# An antibody Fv against a staphylococcal VRR-NUC domain

The surface this Fv covers is mostly helical and rich in charged and polar side chains, with short loops along its edge. It belongs to a VRR-NUC domain-containing protein from Staphylococcaceae.

Target sequence: MRENKIEQHLKNEIEKMNGMCLKFTSSIRGVPDRIILLPENRIYFVELKNEKGRLSKTQKYVHKQFKKLGVHVYVPYSKSEVDKFIDEVCKNGN

Starting Fv: VH: QVQLVQSGAEVKKPGASVKVSCKAFGYKFKRYHIHWVRQAPGQGLEWVGWISPLLDTTRYAQKFQGRVTMTRDTSISTAYMELSRLRSDDTAVYYCARNKGSFSFSLGSWGQGTMVTVSS VL: DIQMTQSPSSVSASVGDRVTIACQASQYISYKLNWYQQRPGKAPQLLIYKASTLESGVPSRFSGSGSGTDFTLTINSLQPEDFATYYCQQDYDLMITFGGGTKLEIK

Predicted structure:
Amino acid sequence: MRENKIEQHLKNEIEKMNGMCLKFTSSIRGVPDRIILLPENRIYFVELKNEKGRLSKTQKYVHKQFKKLGVHVYVPYSKSEVDKFIDEVCKNGN
Amino acid sequence: QVQLVQSGAEVKKPGASVKVSCKAFGYKFKRYHIHWVRQAPGQGLEWVGWISPLLDTTRYAQKFQGRVTMTRDTSISTAYMELSRLRSDDTAVYYCARNKGSFSFSLGSWGQGTMVTVSS
Amino acid sequence: DIQMTQSPSSVSASVGDRVTIACQASQYISYKLNWYQQRPGKAPQLLIYKASTLESGVPSRFSGSGSGTDFTLTINSLQPEDFATYYCQQDYDLMITFGGGTKLEIK
Repeated sequence: MRENKIEQHLKNEIEKMNGMCLKFTSSIRGVPDRIILLPENRIYFVELKNEKGRLSKTQKYVHKQFKKLGVHVYVPYSKSEVDKFIDEVCKNGN
Repeated sequence: QVQLVQSGAEVKKPGASVKVSCKAFGYKFKRYHIHWVRQAPGQGLEWVGWISPLLDTTRYAQKFQGRVTMTRDTSISTAYMELSRLRSDDTAVYYCARNKGSFSFSLGSWGQGTMVTVSS
Repeated sequence: DIQMTQSPSSVSASVGDRVTIACQASQYISYKLNWYQQRPGKAPQLLIYKASTLESGVPSRFSGSGSGTDFTLTINSLQPEDFATYYCQQDYDLMITFGGGTKLEIK
């Protein structure tokens, strides 16, 4: 329930930025659950967790493989952390 | 320079519909939401809704659900707001506005307003 | 919906005075608070966004502060052209809302 509210908040912020917040799926388990597309060729991966959530061992491993390719996976646990992601990453990635 | 130019004043009878236009200049029309805000005489600002540039999705204030339709024609950089089943308390100045930039719905540019009067 | 409450509804002040207008949100809205000035017979104009950032061309006598639920607009050294109605507006939600307005009258 809290994860659904955090997800909705992220989608709302991306809407304001004229972007798309899409479900990301793969045959590989543990991939980030969201891909964010923003104007000017900006792409981000996000794994949403509620305040009590934890990354699984599979997720930790896959996020590490993303890092090896230079791709960071953002993991906000709250609306406040979504706000920080938007302000510090999405806006500054312009 | 961003400009939003609205259609002229309208006088309507109760039960009719009105369609207000908002023509945009000086920016990439396809990149920004257009908001509609109304103001009854002597009253405050009331948000009516917005239309998204990406998939033409709309969001309306609850009190206007079922009576308002927002559309746009990107070929002429024009947004429209249509309000149906008009009543006397719909008498107001109707503004279109554009968000300042990506990141927020701060309304940085406003049209001049369209007075809509609903009376016999 | 997020309700925005402004106070006072009107204020009378003299040129040169310092005026403070309050705006309270019914829930947490971070810094997502904007201020507008509306002169009689004119469209509103954006004055301050993100609670405290002045719009281009706005005189430095205007300032905004606050976060969370409580916000203020301050006008230092009031000028005759500041005679207007001021509105706060939240953009934390996709469904934006305005405060009821504060009419600033010159004595």

All structures and binding outcomes here are computed predictions, with nothing measured at the bench. Numbering is sequential along each chain, and each candidate is compared with the parent, the best design so far.

At the start, heavy-chain H33, W50 and S52 surround target E15, while heavy-chain F105 and the light-chain CDR3 meet target K16.

## Candidate 1

Introduced together, heavy-chain W50H and light-chain L94N are predicted to be neutral for binding. The smaller histidine gives up most packing on target E15, and heavy-chain H33 and S52 lose their hydrogen bonds to it. In apparent compensation, the asparagine hydrogen-bonds to target E15 and the N12 backbone, and heavy-chain R59 gains a salt bridge to E15. The parent stays.

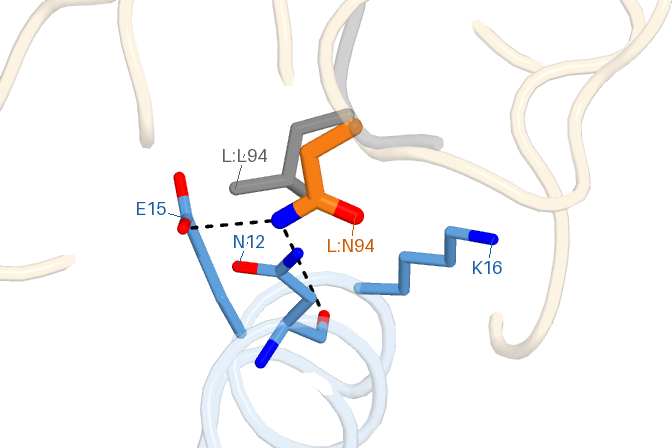
Light-chain L94N, with the old side chain gray, the new one orange, and target N12, E15 and K16 blue. Dashes in these pictures mark polar contacts in a single prediction; some don't hold up in repeat predictions, and the text doesn't count them.

## Candidate 2

For heavy-chain L54Y, F103L and F105M, the computed verdict is inconsequential. Position 54 moves its packing from target G19 and M20 to N18 and P39. The leucine loses the ring's contacts with target M17 and K91, while methionine still covers K16. These changes may offset one another, and none is kept.

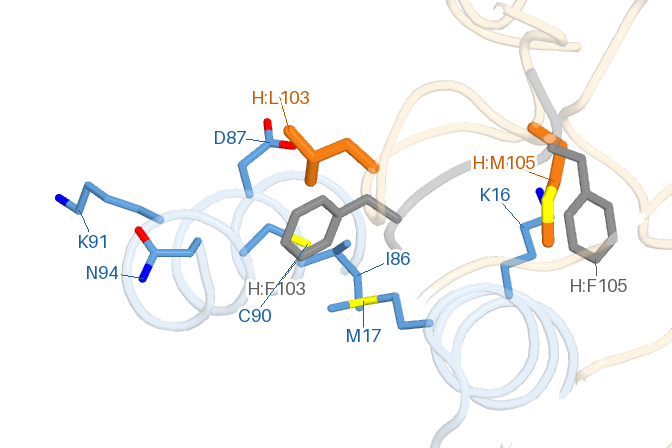
Heavy-chain F103L and F105M near target K16, M17 and K91.

## Candidate 3

Should heavy-chain S102T and light-chain L94T be made, predicted recognition improves. Heavy-chain T102 has no stable contact, and light-chain T94 rests on target N12, E15 and K16, as leucine does. A small polar group may suit that patch, but the contacts don't explain the gain, and heavy-chain R31 even loses its salt bridge to target E40. This becomes the parent.

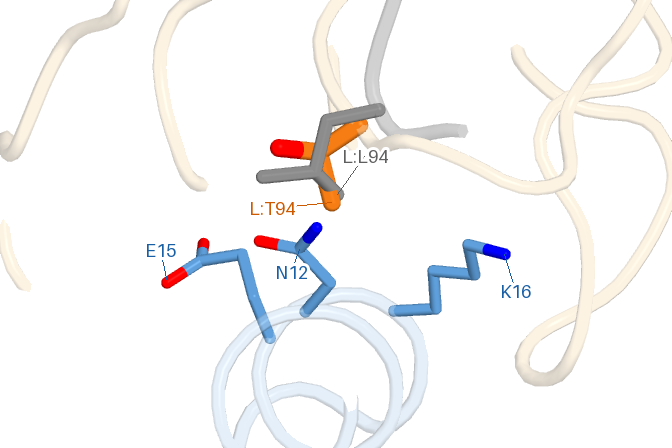
Light-chain L94T beside target N12, E15 and K16.

## Candidate 4

Swapping in heavy-chain F103Y with light-chain Y92E and D93T gives a much stronger predicted binder. The new tyrosine keeps the packing on target M17 and K91, while the light-chain positions loosen their contacts with target H9, N12 and K16.

Heavy-chain H33 shifts its hydrogen bond from the side chain of target E15 to its backbone and settles against K16 and N18. The Fv may be seating better, though no single mutation can take the credit. All three carry forward.

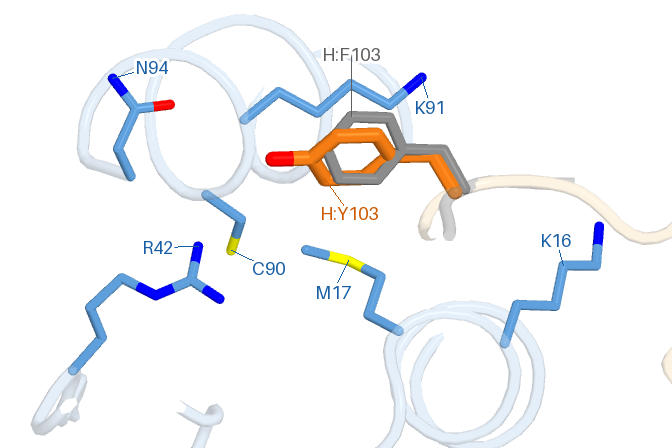
Heavy-chain F103Y near target M17 and K91.

## Candidate 5

In this parent, heavy-chain L54M and L55N are a predicted setback. Methionine preserves the packing on target N18 and P39, but asparagine only grazes N18. Losing leucine's nonpolar cover there is a plausible cost, and both mutations are dropped.

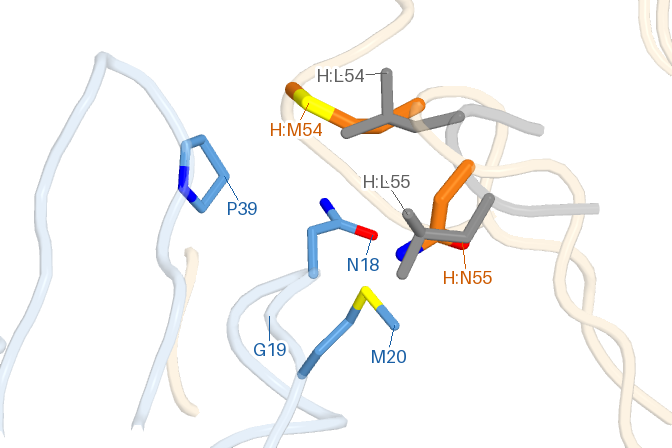
Heavy-chain L54M and L55N near target N18 and P39.

## Candidate 6

The heavy-chain Y32S and L55Y variant comes out as strongly detrimental in the prediction. Serine loses a glancing contact with target N18, and the bulkier residue at 55 moves from N18 to M20. Light-chain T94 also loses the hydrogen bond it makes to target E15 in the parent, suggesting a wider disturbance. Neither is kept.

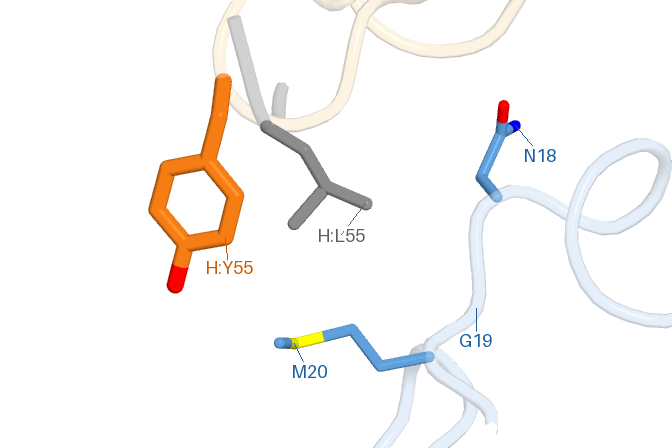
Heavy-chain L55Y beside target N18, G19 and M20.

## Candidate 7

If heavy-chain R31T and Y32T are made, recognition is expected to deteriorate. The hydrogen bond from position 31 to target N18 survives, since it uses the binder's backbone. Heavy-chain H33, however, returns to the side chain of target E15, so its original neighbours may help position it. The parent stands.

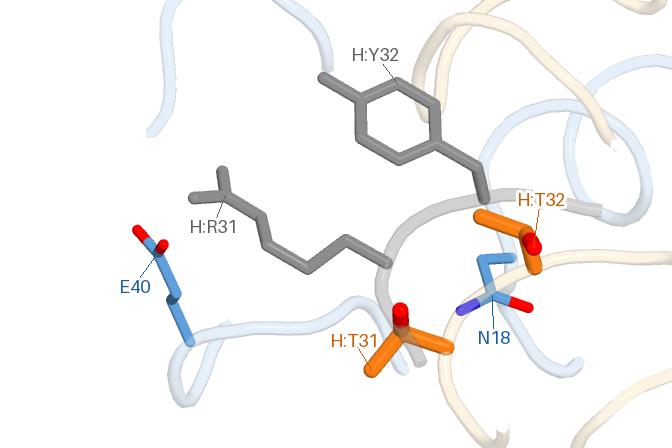
Heavy-chain R31T and Y32T near target N18 and E40.

## Candidate 8

Putting in heavy-chain Y32Q and S52T leaves a weaker predicted binder. Glutamine still brushes target N18, and threonine keeps serine's hydrogen bond to it, so the contacts don't account for the loss. Both are discarded.

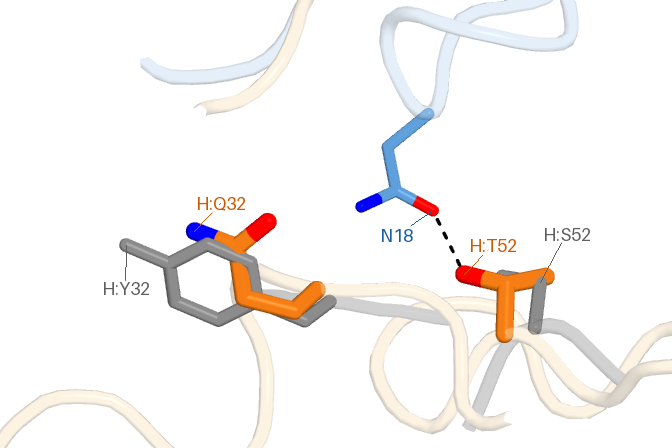
Heavy-chain S52T and Y32Q around target N18.

## Candidate 9

Introducing heavy-chain L55D and light-chain T94K is a large setback for predicted binding. The complex cannot be placed reliably, so there are no new contacts to read. Aspartate puts charge where leucine covers target N18, and lysine could crowd or repel target K16, but both ideas are conjecture. The parent stays.

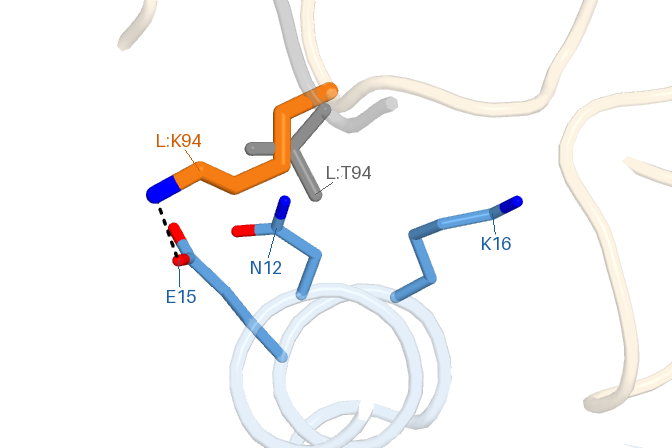
Light-chain T94K with target N12, E15 and K16.

## Candidate 10

For light-chain E92Y, T93D and T94L, the modelled verdict is strongly detrimental. Restoring the starting loop recovers tyrosine's contacts with target H9 and K16, but leucine cannot make threonine's hydrogen bond to E15. Heavy-chain H33 also reverts to its starting contacts. Since heavy-chain Y103 is still present, the parent's light-chain trio evidently matters as a group, and it is retained.

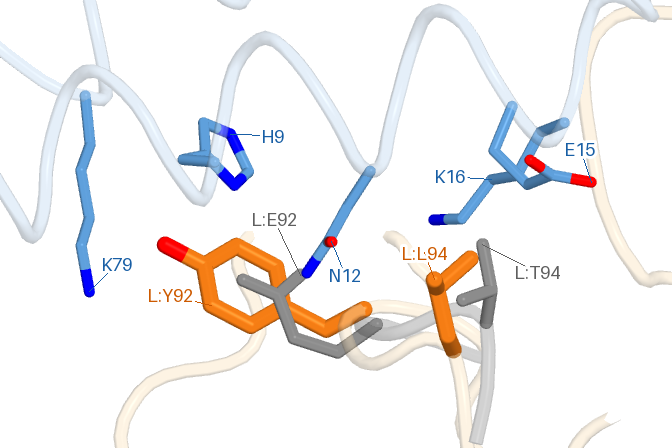
Light-chain T94L and E92Y near target H9, N12, E15 and K16.

## Candidate 11

Should light-chain Y31R and T93Y be made, computed recognition deteriorates sharply. No dependable binding geometry emerges. Neither position has much target contact in the parent, so the cause is unclear, although tyrosine may be too large beside target N12. Neither carries forward.

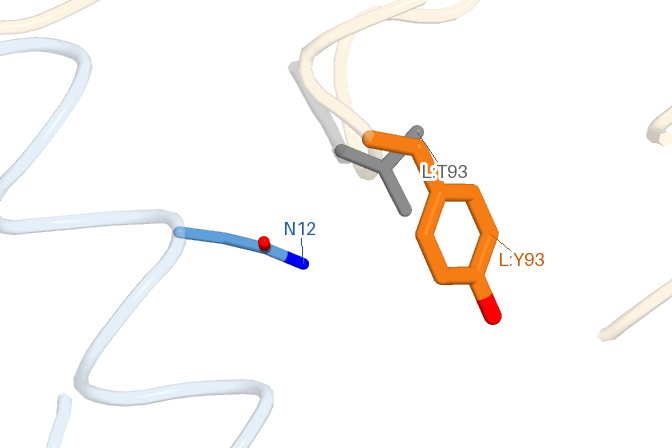
Light-chain T93Y with target N12.

## Candidate 12

Swapping in heavy-chain S104N with light-chain Y31F and K32Q leaves predicted binding about as good. Glutamine gives up a salt bridge to target E13 but also removes a positive charge near target K16, which may even out. The other two positions remain peripheral, and the parent is unchanged.

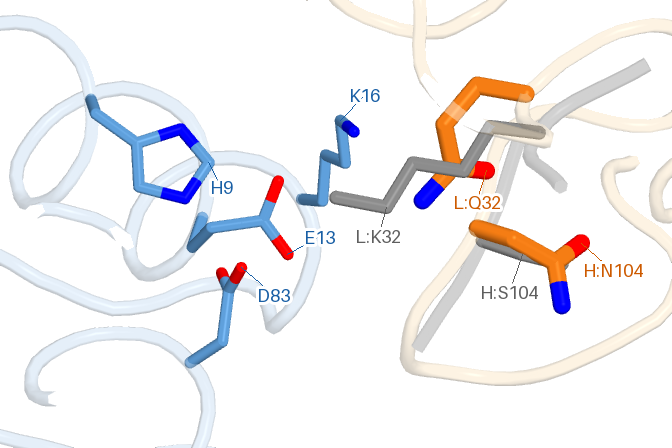
Light-chain K32Q and heavy-chain S104N near target E13, K16 and D83.

## Candidate 13

Brought into the parent, heavy-chain L55Y and light-chain E92Y set predicted binding back. The heavy-chain tyrosine lies against target N18 and hydrogen-bonds to its backbone, while the light-chain one rests on target H9. These reasonable-looking contacts leave the decline unexplained, and the pair is dropped.

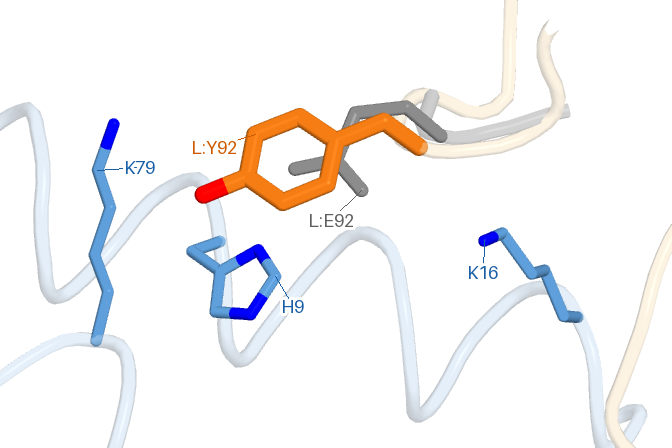
Light-chain E92Y near target H9, K16 and K79.

## Candidate 14

The variant with heavy-chain R31K and light-chain E92Y and T94L is computed to be highly detrimental. Heavy-chain position 31 loses its backbone hydrogen bond to target N18. As in candidate 10, light-chain position 94 loses its bond to target E15, and heavy-chain H33 leaves target K16 and N18. The repetition points toward the shared light-chain reversions. Nothing is kept.

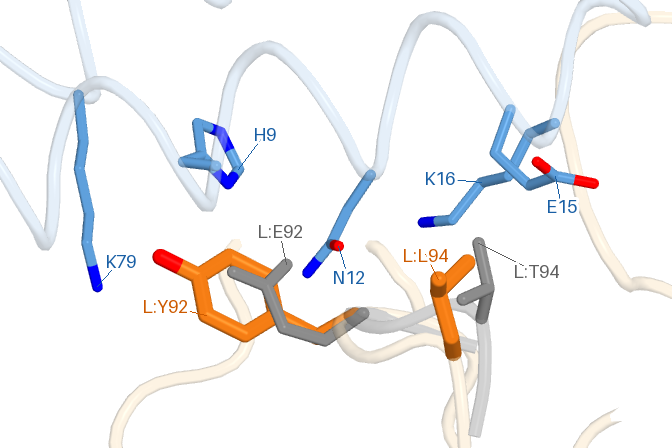
Light-chain T94L and E92Y beside target H9, E15 and K16.

## Candidate 15

If heavy-chain L54Y, L55Y and S104R are made, predicted recognition falls steeply. Both tyrosines maintain packing on target N18, and arginine forms salt bridges with target E13, D83 and D87. However, it also sits near target K16, and light-chain K32 loses its own bridge to E13. Repulsion and the cost of stripping water from charges may outweigh the new pairs. The parent stands.

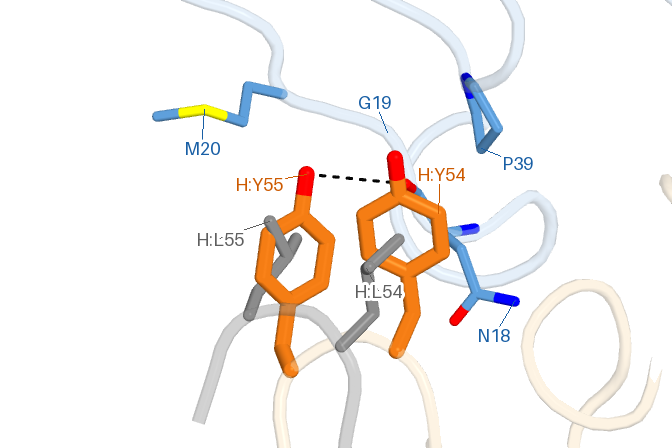
Heavy-chain L55Y and L54Y near target N18 and P39.

## Candidate 16

Swapping in heavy-chain P53V and T57K yields a stronger predicted binder. Neither original residue has a stable target contact in the parent, and valine adds none. The long, positive lysine reaches target E15 to form a salt bridge, and light-chain K32 gains one with target D83. The E15 pairing is a likely contributor, though valine could also alter the loop. This is the new parent.

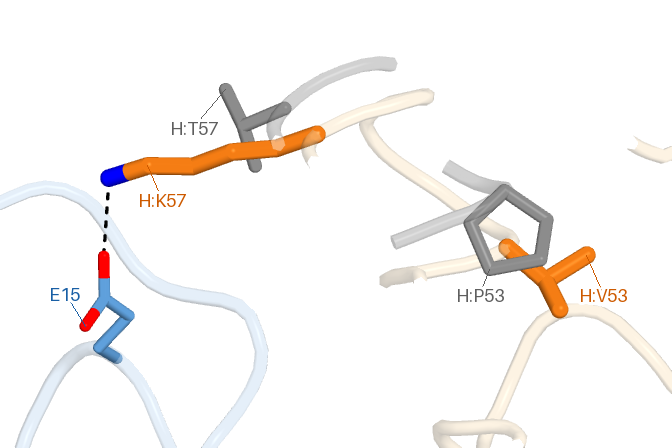
Heavy-chain T57K and P53V with target E15.

## Candidate 17

Introduced here, heavy-chain L54Y and light-chain E92N are a modelled setback. Tyrosine covers target N18 and P39 just as leucine does, whereas the shorter, neutral asparagine loses the hydrogen bond that glutamate now makes to target H9. That loss may explain the result, and both are discarded.

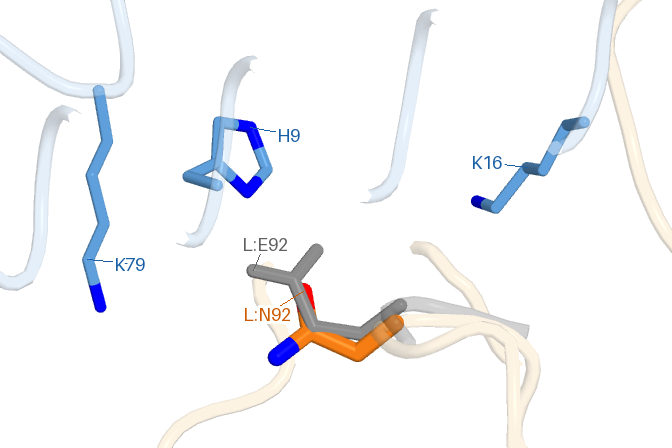
Light-chain E92N near target H9, K16 and K79.

## Candidate 18

For heavy-chain H33L, L55Y and K57Y, the predicted verdict is severely detrimental. The Fv has no trustworthy placement on the target. The mutations remove the histidine and lysine that bond to target E15 and add bulk near N18, any of which could contribute. The parent stays.

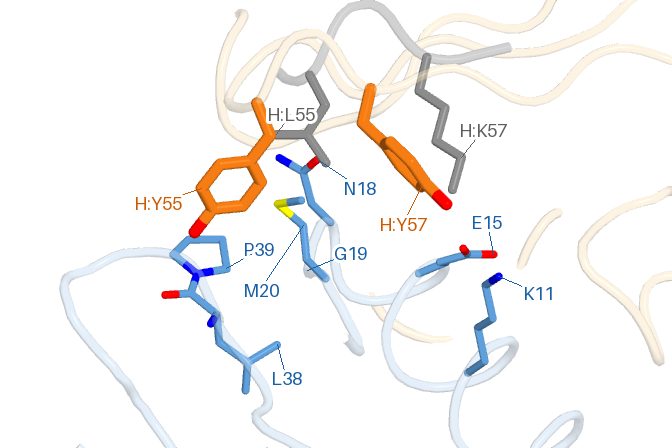
Heavy-chain L55Y and K57Y with target E15, N18 and M20.

## The resulting design

Candidate 16 is the best overall, with far better predicted binding than the start and a confidently modelled interface. It carries heavy-chain P53V, T57K, S102T and F103Y, plus light-chain Y92E, D93T and L94T.

Final Fv: VH: QVQLVQSGAEVKKPGASVKVSCKAFGYKFKRYHIHWVRQAPGQGLEWVGWISVLLDKTRYAQKFQGRVTMTRDTSISTAYMELSRLRSDDTAVYYCARNKGTYSFSLGSWGQGTMVTVSS VL: DIQMTQSPSSVSASVGDRVTIACQASQYISYKLNWYQQRPGKAPQLLIYKASTLESGVPSRFSGSGSGTDFTLTINSLQPEDFATYYCQQDETTMITFGGGTKLEIK

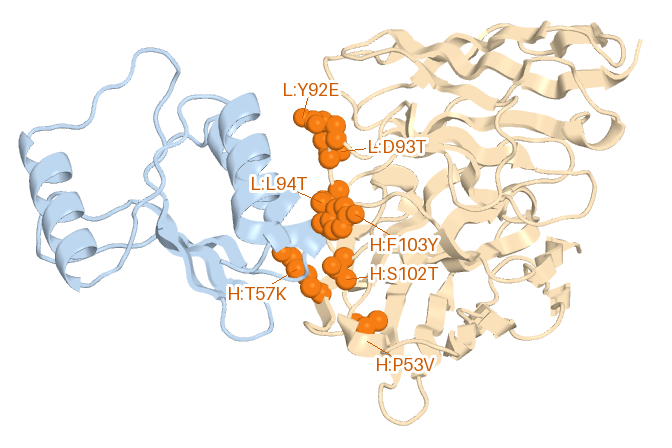
The whole final complex, with the target pale blue, the binder pale orange and mutated side chains as orange spheres.

## What this target wants

The predictions favor surrounding target E15 with positive charges and hydrogen-bond donors. Heavy-chain K57 and R59 supply salt bridges, light-chain T94 offers a small hydroxyl-bearing side chain, and heavy-chain H33 bonds to the E15 backbone while lying against target K16 and N18.

Around target N18, they favor hydrogen bonds from heavy-chain S52 and the R31 backbone, with leucines at heavy-chain 54 and 55 for packing. Heavy-chain Y103 and F105 cover target M17, K91 and K16, though nonaromatic hydrophobic residues are tolerated there in one early combination. Near target H9, glutamate at light-chain 92 is the favored choice.

Every candidate that replaces heavy-chain Y32 or L55, or restores light-chain Y92, has weaker predicted binding. Those mutations always come with others, so treat them as risks rather than proven causes. Be wary too of bulky residues at light-chain 93 and 94, and of adding salt bridges without considering the charges already nearby.